The target is a DUF3850 domain-containing protein from Clostridium.

Target sequence: MEYKLNISEKDFNDIYFGRKKFLVRNDNIDFKIGDILILKEYENEKYTGNIMHRVITYIENNNAYLKEDFLILGIAEISKLYT

Starting antibody Fv, with each chain numbered sequentially: VH: EVQLVESGGGLVQPKGSLKLSCAASGFIFSLYTMNWVRQAPGKGLEWVARIFNELNDYVTYYADSVKDRFTISRDDSQSMLYLQMNNLKTEDTAMYYCVRYMFDYWGQGTSVTVSS VL: DIQMTQSPASLSASVGETVTITCRASGNVKKSLAWFQQKQGKSPQLLVYNADGLLDGVPSRFSGSGSGTQYSLKINSLQPEDFGSYYCQHSEKSSTTFGGGTKLEIK

The predicted pose of the binder on its target:
């Protein structure tokens, strides 16, 4: 499945440059490992035109330290998945 | 590893035309916005043009200095970026760099000289 | 378009010194500012994104800071490999603007 997600400029750049390898979400979407995320950069609630693709490689839910309905998505570049 | 290799530079007369190419490898080219950046001898960096990916409808943008004279294009099936330069002026003399998306990867450049 | 004013245009310093290069934007760029290093005869290399985010492999003696219209690149304890030119940059969807550059020379 492919999902379009809006993310902040900071998260976009930190993920793009490899400093951040995960997302914390509460979209009420049943994500699966292998799903493709189309990440759209928003600044001040406006789409900047920057976009990238990531693949979900890990899903953390039902963790005692997460608020209800939140999950953590581990993500990687698609080229490392051999698409 | 990411590689960007420019070609097609050379000596050209004013009002002439030249087409630059950039061969990309080591990443999925079709997913990335691409840029051209130039640097005149002994001068600073100047962004020239940008072309977005298919998801962004291949939208293009140009610096005012080259608008209506230069055309950026891409061939995703061949992993190639292009810059068609028309009506060249002496101030277009520069090293031209192929640059990936967030400016994290740069080619080695191809030299363009516009001179009589 | 946002204009970037970089200062100083040139700077002489000795190995081991600490230097600061500044970049002023004509409007609030909200930390959407990058720093590049260019060694003579080489392509530019990205050092810092989003004002203060160091790329992997960039020495920790480099640091970026700033907000609004005022940004700085600081290099602690200069090494011989740090000499060259430095550029700030702001990007928007429709345009990208570089500062005029700072040439960092050995004293």
């Amino acid at each position: 499945m492919e999902y379009k997600l809006n993310i902040s400029e900071k998260d976009f750049n930190d993920i793009y440059f490899g400093r951040k390898k995960f997302l914390v979400r509460n979209d009420n979407i049943d994500f699966k490992i292998g799903d493709i995320l189309i990440l759209k950069e928003y600044e001040n609630e406006k789409y900047t035109g920057n976009i990238m693709h990531r693949v979900i490689t890990y899903i953390e839910n039902n963790n005692a330290y997460l608020k209800e309905d939140f999950l953590i998505l581990g993500i990687a570049e698609i080229s490392k998945l051999y698409t | 590893e990411v590689q960007l290799v420019e070609s097609g530079g050379g000596l050209v007369q004013p009002k002439g035309s030249l087409k630059l190419s950039c061969a990309a490898s080591g990443f999925i080219f079709s997913l990335y916005t691409m840029n051209w950046v130039r640097q005149a001898p002994g001068k600073g960096l100047e962004w020239v043009a940008r072309i977005f990916n298919e998801l962004n409808d291949y939208v293009t943008y140009y610096a005012d200095s080259v608008k209506d004279r230069f055309t950026i294009s891409r061939d995703d099936s061949q992993s190639m970026l292009y810059l068609q330069m028309n009506n060249l002026k002496t101030e277009d003399t520069a090293m031209y760099y192929c640059v990936r998306y967030m400016f994290d990867y740069w080619g080695q450049g191809t030299s363009v000289t516009v001179s009589s | 378009d946002i204009q970037m004013t970089q200062s100083p245009a040139s700077l002489s310093a000795s190995v081991g010194e600490t230097v600061t290069i500044t970049c002023r934007a004509s409007g609030n760029v909200k930390k959407s500012l990058a720093w590049f290093q260019q060694k003579q005869g080489k392509s530019p290399q990205l050092l810092v994104y989003n004002a203060d985010g160091l790329l992997d492999g960039v020495p920790s003696r480099f640091s970026g800071s700033g907000s609004g219209t005022q940004y700085s690149l600081k290099i602690n304890s200069l090494q011989p490999e740090d000499f060259g030119s430095y550029y700030c940059q702001h990007s928007e969807k429709s345009s990208t603007t570089f500062g005029g550059g700072t040439k960092l020379e050995i004293k």

All structures and binding changes described here are computational predictions, not experimental observations.

## Mutant 1: light-chain S32N

Light-chain S32, in CDR-L1, has no steady contact with the target. Replacing it with asparagine leaves computed binding about the same. N32 forms a hydrogen bond to target E9, while light-chain K93 loses its packing against target G49. An exposed hydrogen bond may bring little gain because both partners can bond to water instead. The starting design remains the parent.

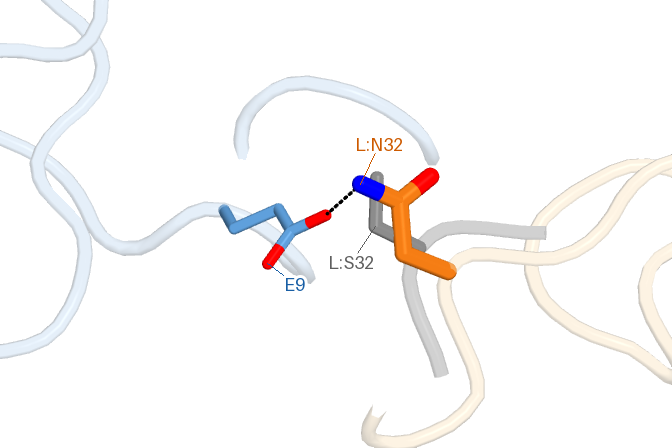
Light-chain S32N near target E9, with the old side chain gray, the new one orange and target residues blue. Dashes in these pictures mark polar contacts in a single prediction; some don't hold up in repeat predictions, and the text doesn't count them.

## Mutant 2: light-chain L55A

Light-chain L55, in CDR-L2, packs against F17 on a target helix. The alanine mutant is predicted to bind more weakly, and it has no reliable modelled pose. A methyl group is probably too short to cover the aromatic ring as leucine does. Leucine stays.

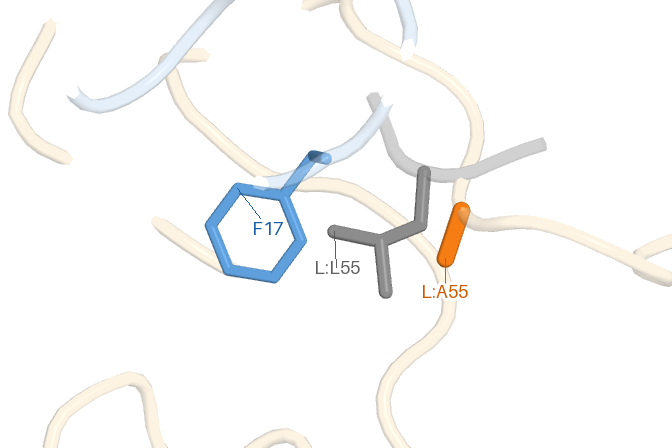
Light-chain L55A beside target F17.

## Mutant 3: heavy-chain R100T

Heavy-chain R100, in CDR-H3, donates a hydrogen bond to target Y16. With threonine here, predicted affinity is essentially unchanged. T100 makes no lasting target contact. Elsewhere, heavy-chain N56 gains packing on target Y47, and heavy-chain I28 loses it on target I78. The arginine's bond seems dispensable, perhaps because other heavy-chain residues also engage that tyrosine. The parent is retained.

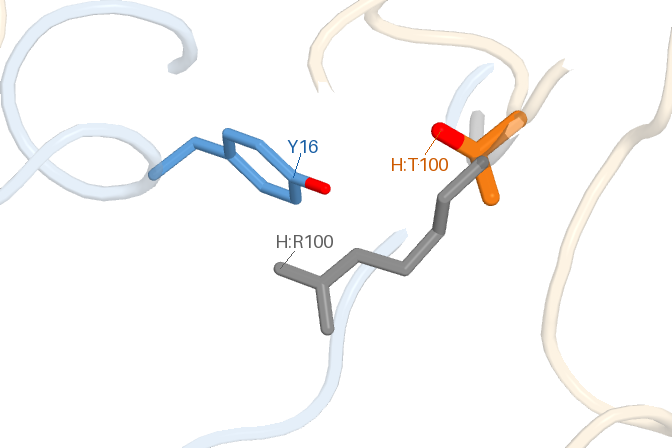
Heavy-chain R100T beside target Y16.

## Mutant 4: heavy-chain N53I

Heavy-chain N53, in CDR-H2, only grazes I51 on a target strand. When it becomes isoleucine, the modelled interaction gets much stronger. I53 packs against target I51, so a polar amide gives way to a hydrocarbon side chain facing another hydrocarbon. Shielding both from water probably accounts for the gain. This mutant becomes the parent.

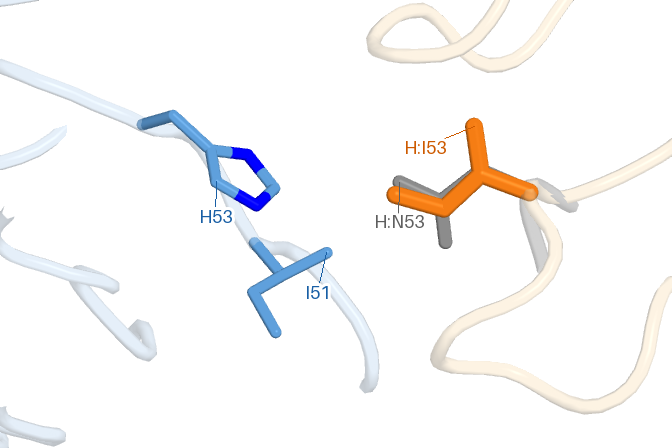
Heavy-chain N53I with target I51 and H53.

## Mutant 5: heavy-chain I53Y

Tyrosine now replaces heavy-chain I53, the residue packed against target I51. Computed binding goes down sharply.

Y53 still packs on target I51 and adds hydrogen bonds to the backbone of target G49 and I51, while light-chain N50 gains one to target N13. However, heavy-chain M102 loses its packing on target F12, as does light-chain Y49 on target D14. The large ring may disturb the fit of the wider interface, at a cost that new hydrogen bonds cannot repay. Isoleucine is kept.

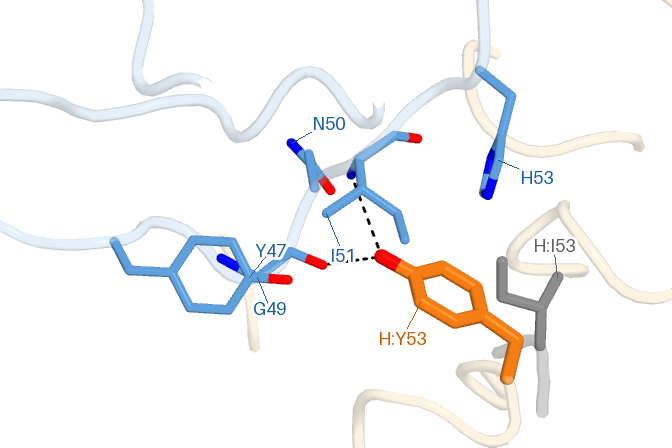
Heavy-chain I53Y with target Y47, G49, N50, I51 and H53.

## Mutant 6: heavy-chain N56Y

Heavy-chain N56, in CDR-H2, forms a hydrogen bond to Y47 in a target loop. The tyrosine mutant is less likely to bind, by the model. Y56 packs on target Y47 in place of that bond, but heavy-chain I53 loses its packing on target I51, and heavy-chain Y101 and M102 lose theirs on target F12. A small polar side chain appears to suit this position better than a bulky ring. The replacement is dropped.

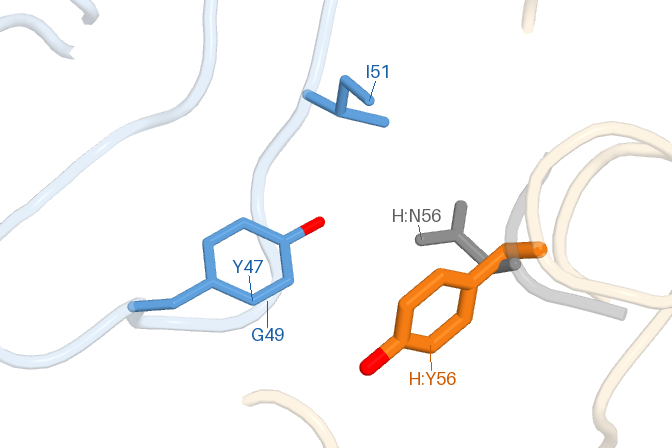
Heavy-chain N56Y with target Y47, G49 and I51.

## Mutant 7: light-chain G53S

Light-chain G53, in CDR-L2, lies just within reach of target R19. Serine makes no appreciable difference to predicted affinity. S53 merely brushes target D14 and R19. Contacts do appear elsewhere: heavy-chain D104 packs on target F17, light-chain K30 forms a salt bridge with target E43, and light-chain N50 bonds to target N13. Why these bring no benefit is unclear. The parent is unchanged.

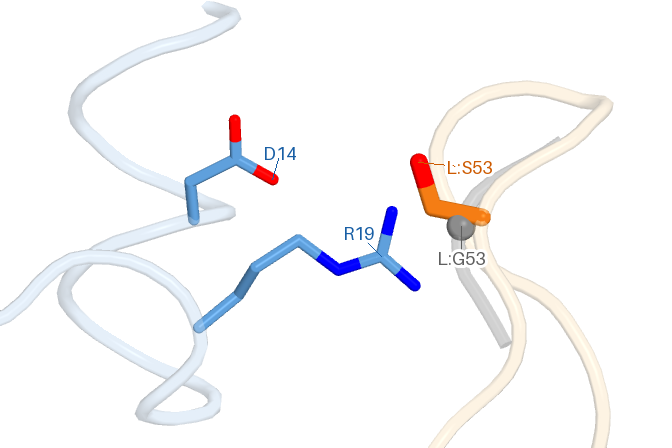
Light-chain G53S near target D14 and R19.

## Mutant 8: heavy-chain D104M + light-chain S32G + Y49N + K93F

Heavy-chain D104, in CDR-H3, packs on target Y16 and hydrogen-bonds to it. In the light chain, S32 grazes target E9, and K93 of CDR-L3 rests on target G49. Light-chain Y49, a framework residue, lies across target N13, D14 and F17 and bonds to D14.

Predicted affinity is far lower, and the model finds no dependable pose. Removing both the aspartate and the tyrosine plausibly weakens the hold on the target helix, although the four effects cannot be separated. None of the replacements is carried forward.

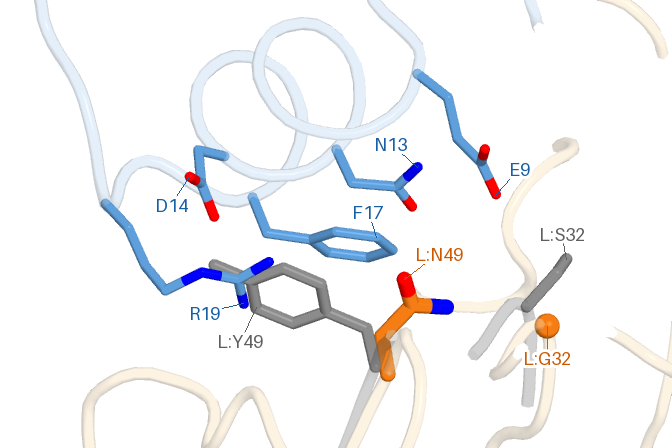
Light-chain Y49N + S32G with target E9, N13, D14, F17 and R19.

## Mutant 9: heavy-chain F52Y + I53N + L55E + Y101N

In heavy-chain CDR-H2, F52 skims target G49, I53 packs on target I51, and L55 packs on target I38. Heavy-chain Y101, in CDR-H3, packs on target F12, Y16 and N50, with hydrogen bonds to target N50 and the I51 backbone. The modelled interaction gets much weaker.

The pose shifts. In the heavy chain, Y52 has no steady contact, N53 hardly reaches target I51, E55 forms a salt bridge with target K40 and packs on target Y47, and N101 packs on and bonds to target Y16. Heavy-chain CDR-H1 picks up packing on target I51, M52 and H53, while heavy-chain N56 and light-chain N50 and K93 lose contacts. Undoing the favorable N53I replacement probably contributes, and a charge at heavy-chain 55 may suit the hydrophobic strands poorly. The parent stands.

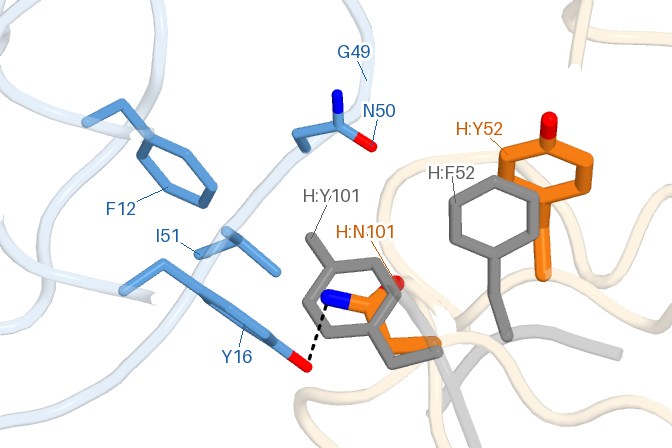
Heavy-chain Y101N + F52Y with target F12, Y16, G49, N50 and I51.

## Mutant 10: light-chain Y49R

Light-chain Y49 covers target N13, D14 and F17 and hydrogen-bonds to D14. With arginine as the only replacement, the design is predicted to bind far more weakly, and its placement on the target becomes uncertain. Arginine could in principle pair with the aspartate, but it probably cannot reproduce the tyrosine ring's broad packing on the helix. Asparagine, tried here in mutant 8, also lacks that ring. Tyrosine stays.

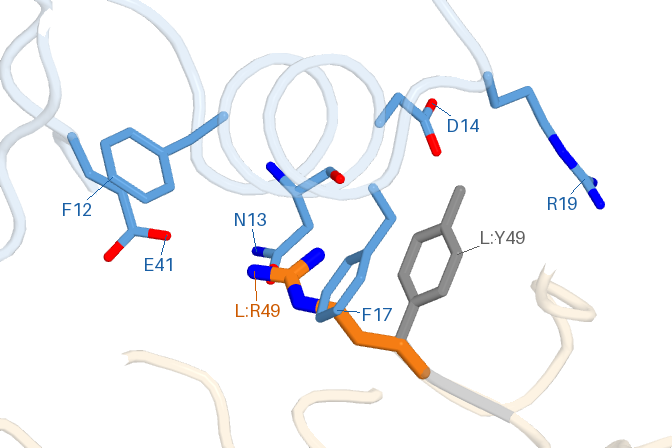
Light-chain Y49R, laid onto the parent's pose, with target F12, N13, D14, F17, R19 and E41.

## Mutant 11: heavy-chain I28L

Heavy-chain I28, in CDR-H1, packs on I78 and Y82 near the target's C-terminus. Computed binding holds about level with leucine. L28 packs on target I78 and S79, although heavy-chain I53 loses its packing on target I51. The two isomers have similar bulk and hydrophobicity, which likely lets either serve against this loop. The parent keeps isoleucine.

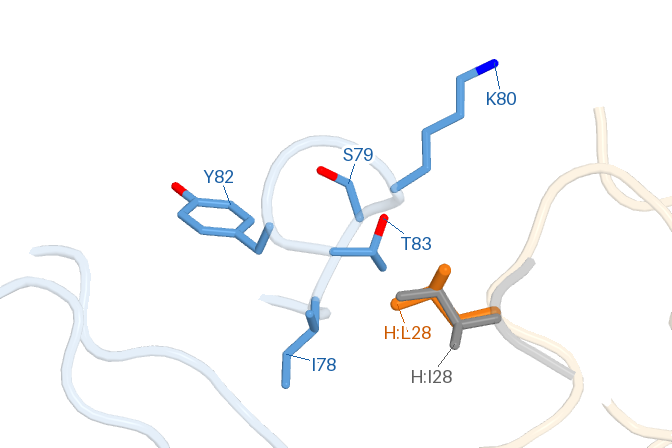
Heavy-chain I28L with target I78, S79, K80, Y82 and T83.

## Mutant 12: heavy-chain L31F

Heavy-chain L31, also in CDR-H1, packs against target H53 and I78. The phenylalanine mutant is predicted to bind more tightly. F31 keeps the same partners, while heavy-chain I28 extends its packing to target K80 and L81, and heavy-chain D104 gains packing on target F17. The broader ring probably fills the space between strand and loop more fully and may help seat the loop against the antibody. This mutant is the new parent.

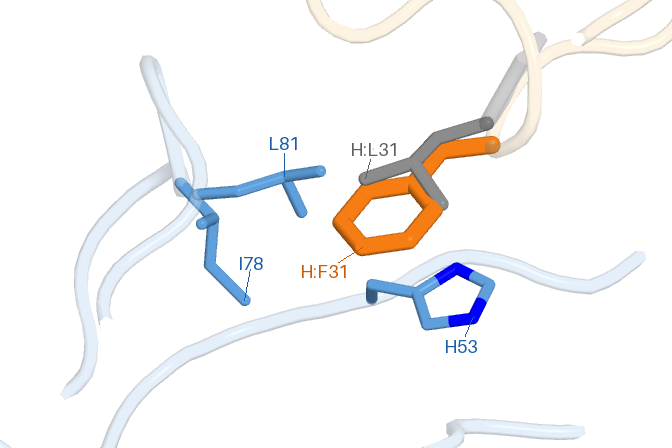
Heavy-chain L31F with target H53, I78 and L81.

## Mutant 13: heavy-chain L55V + R100V + D104F + light-chain K30L

Heavy-chain L55 packs on target I38 and I51. Heavy-chain R100 and D104 both hydrogen-bond to target Y16, and D104 also packs on target Y16 and F17. Light-chain K30, in CDR-L1, forms a salt bridge with target E43.

The mutant is much less likely to bind, by the model, and no pose can be trusted. Losing the arginine alone was tolerated in mutant 3, but here the aspartate's bond and the salt bridge go too, and valine has less reach than leucine. Mutant 8 also lacked heavy-chain D104, which casts suspicion on that loss without isolating it. The set is discarded.

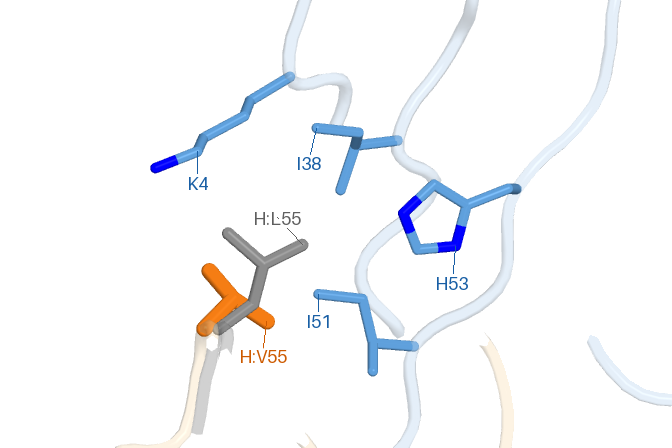
Heavy-chain L55V, laid onto the parent's pose, with target K4, I38, I51 and H53.

## Mutant 14: heavy-chain I28T

In the current parent, heavy-chain I28 packs along target I78, S79, K80 and L81. Predicted affinity is lower with threonine. T28 makes only glancing contact with target I78, S79, K80 and T83. It retains isoleucine's branching but is smaller and more polar. Since leucine was tolerated, hydrophobic bulk seems to matter more here than exact shape. Isoleucine remains.

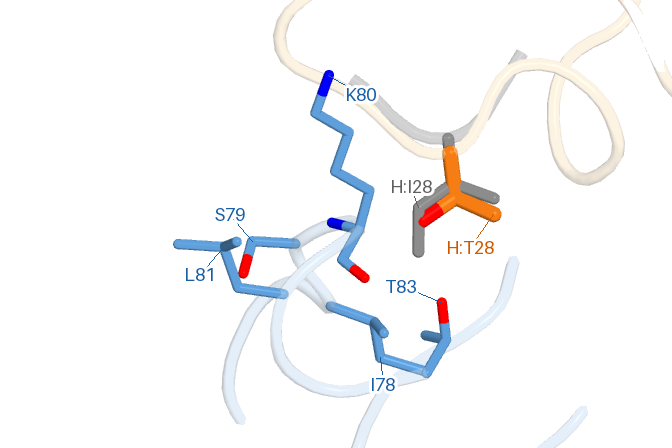
Heavy-chain I28T with target I78, S79, K80, L81 and T83.

## Mutant 15: heavy-chain I28Q + N56I + light-chain K30L + D52Q

Heavy-chain I28 lies along target I78 to L81, and heavy-chain N56 bonds to target Y47. Light-chain K30 pairs with target E43, while light-chain D52, in CDR-L2, grazes target R19. Computed binding goes down.

Heavy-chain Q28 just brushes target S79, and heavy-chain I56 skims target Y47, G49 and I51. Light-chain L30 scarcely reaches target E43, light-chain Q52 has no lasting contact, and light-chain N50 loses its bond to target N13. The decline agrees with the single replacements that made heavy-chain 28 polar or removed the heavy-chain 56 amide, but it cannot be assigned to one site. The parent is kept.

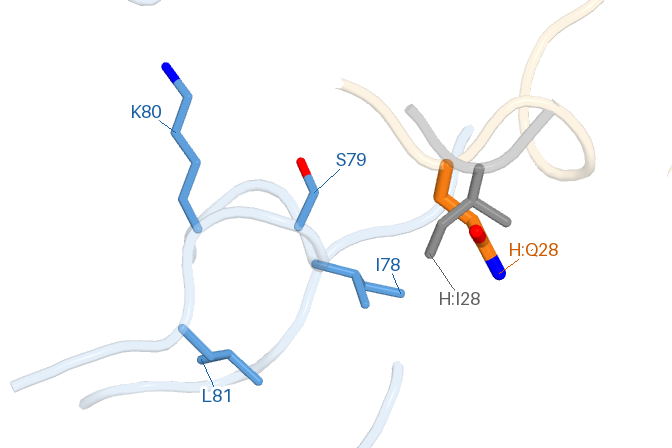
Heavy-chain I28Q with target I78, S79, K80 and L81.

## Mutant 16: heavy-chain F52Y + Y101Q + light-chain S32N + L55I

Heavy-chain F52 packs on target G49. Heavy-chain Y101 packs on target F12, Y16 and N50 and bonds to target N50 and the I51 backbone. Light-chain S32 has no steady partner, and light-chain L55 packs on target F17. With all four replaced, the modelled interaction gets stronger.

Heavy-chain Y52 and light-chain I55 preserve their predecessors' packing, and light-chain N32 grazes target E9. Heavy-chain Q101 keeps only the bond to the target I51 backbone, which the shorter asparagine did not make in mutant 9. Light-chain K93 gains packing on target T48, but heavy-chain D104 loses its packing on target F17, light-chain K30 its salt bridge, and light-chain N50 its bond to target N13. These contacts do not explain the gain, and no single replacement can be credited. All four pass into the new parent.

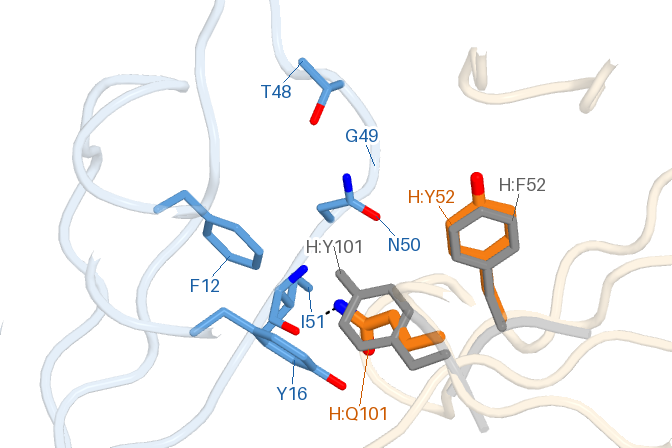
Heavy-chain Y101Q + F52Y with target F12, Y16, T48, G49, N50 and I51.

## Mutant 17: light-chain L54F

The light-chain L54 of CDR-L2 makes slight contact with target R19. Phenylalanine leaves predicted affinity much as it was. F54 packs against the arginine, a common pairing for an aromatic ring, but the contact may be too peripheral to add much. The replacement is not kept.

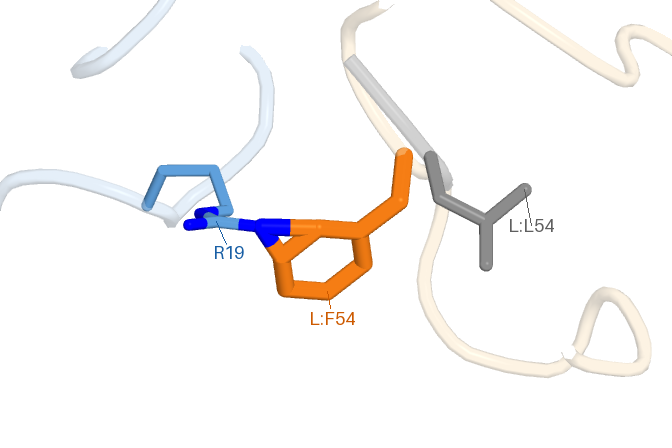
Light-chain L54F beside target R19.

## What the predictions favor

The best design is mutant 16, which carries heavy-chain L31F + F52Y + N53I + Y101Q and light-chain S32N + L55I. It is predicted to bind much more tightly than the starting antibody, with a confidently modelled interface.

Final sequence: VH: EVQLVESGGGLVQPKGSLKLSCAASGFIFSFYTMNWVRQAPGKGLEWVARIYIELNDYVTYYADSVKDRFTISRDDSQSMLYLQMNNLKTEDTAMYYCVRQMFDYWGQGTSVTVSS VL: DIQMTQSPASLSASVGETVTITCRASGNVKKNLAWFQQKQGKSPQLLVYNADGLIDGVPSRFSGSGSGTQYSLKINSLQPEDFGSYYCQHSEKSSTTFGGGTKLEIK

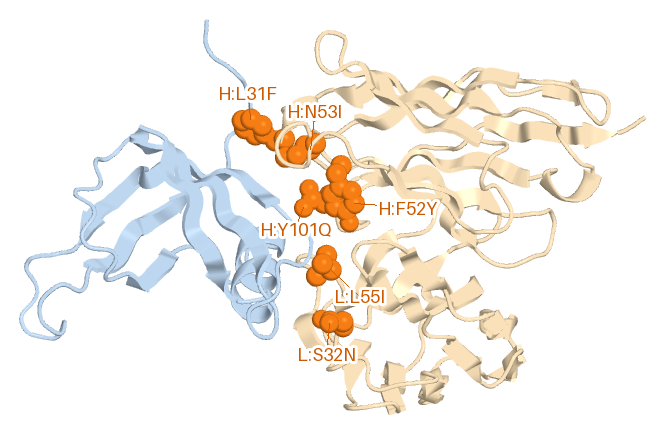
The final complex, with the target pale blue, the antibody pale orange and side chains that differ from the start shown as orange spheres.

On the target's strands and C-terminal loop, the predictions favor well-fitted hydrophobic side chains. Target I51 prefers isoleucine at heavy-chain 53 over either asparagine or tyrosine, with heavy-chain L55 alongside covering target I38 and I51. Target H53 and I78 suit phenylalanine at heavy-chain 31, and the target loop from I78 to L81 suits isoleucine or leucine at heavy-chain 28.

On the target helix, the model favors tyrosine at light-chain 49, spanning target N13, D14 and F17, and leucine or isoleucine at light-chain 55 against target F17. Heavy-chain M102 packs on target F12, Y16 and F17, and heavy-chain D104 bonds to target Y16. Both seem worth preserving, although neither is tested alone. Amides supply other hydrogen bonds, from heavy-chain N56 to target Y47 and from heavy-chain Q101 to the target I51 backbone.

The predictions argue against tyrosine at heavy-chain 53 or 56, polar residues at heavy-chain 28, alanine at light-chain 55, and loss of the ring at light-chain 49. Added contacts with target E9 or R19 bring little computed benefit, and extra hydrogen bonds do not appear to compensate for disrupted packing.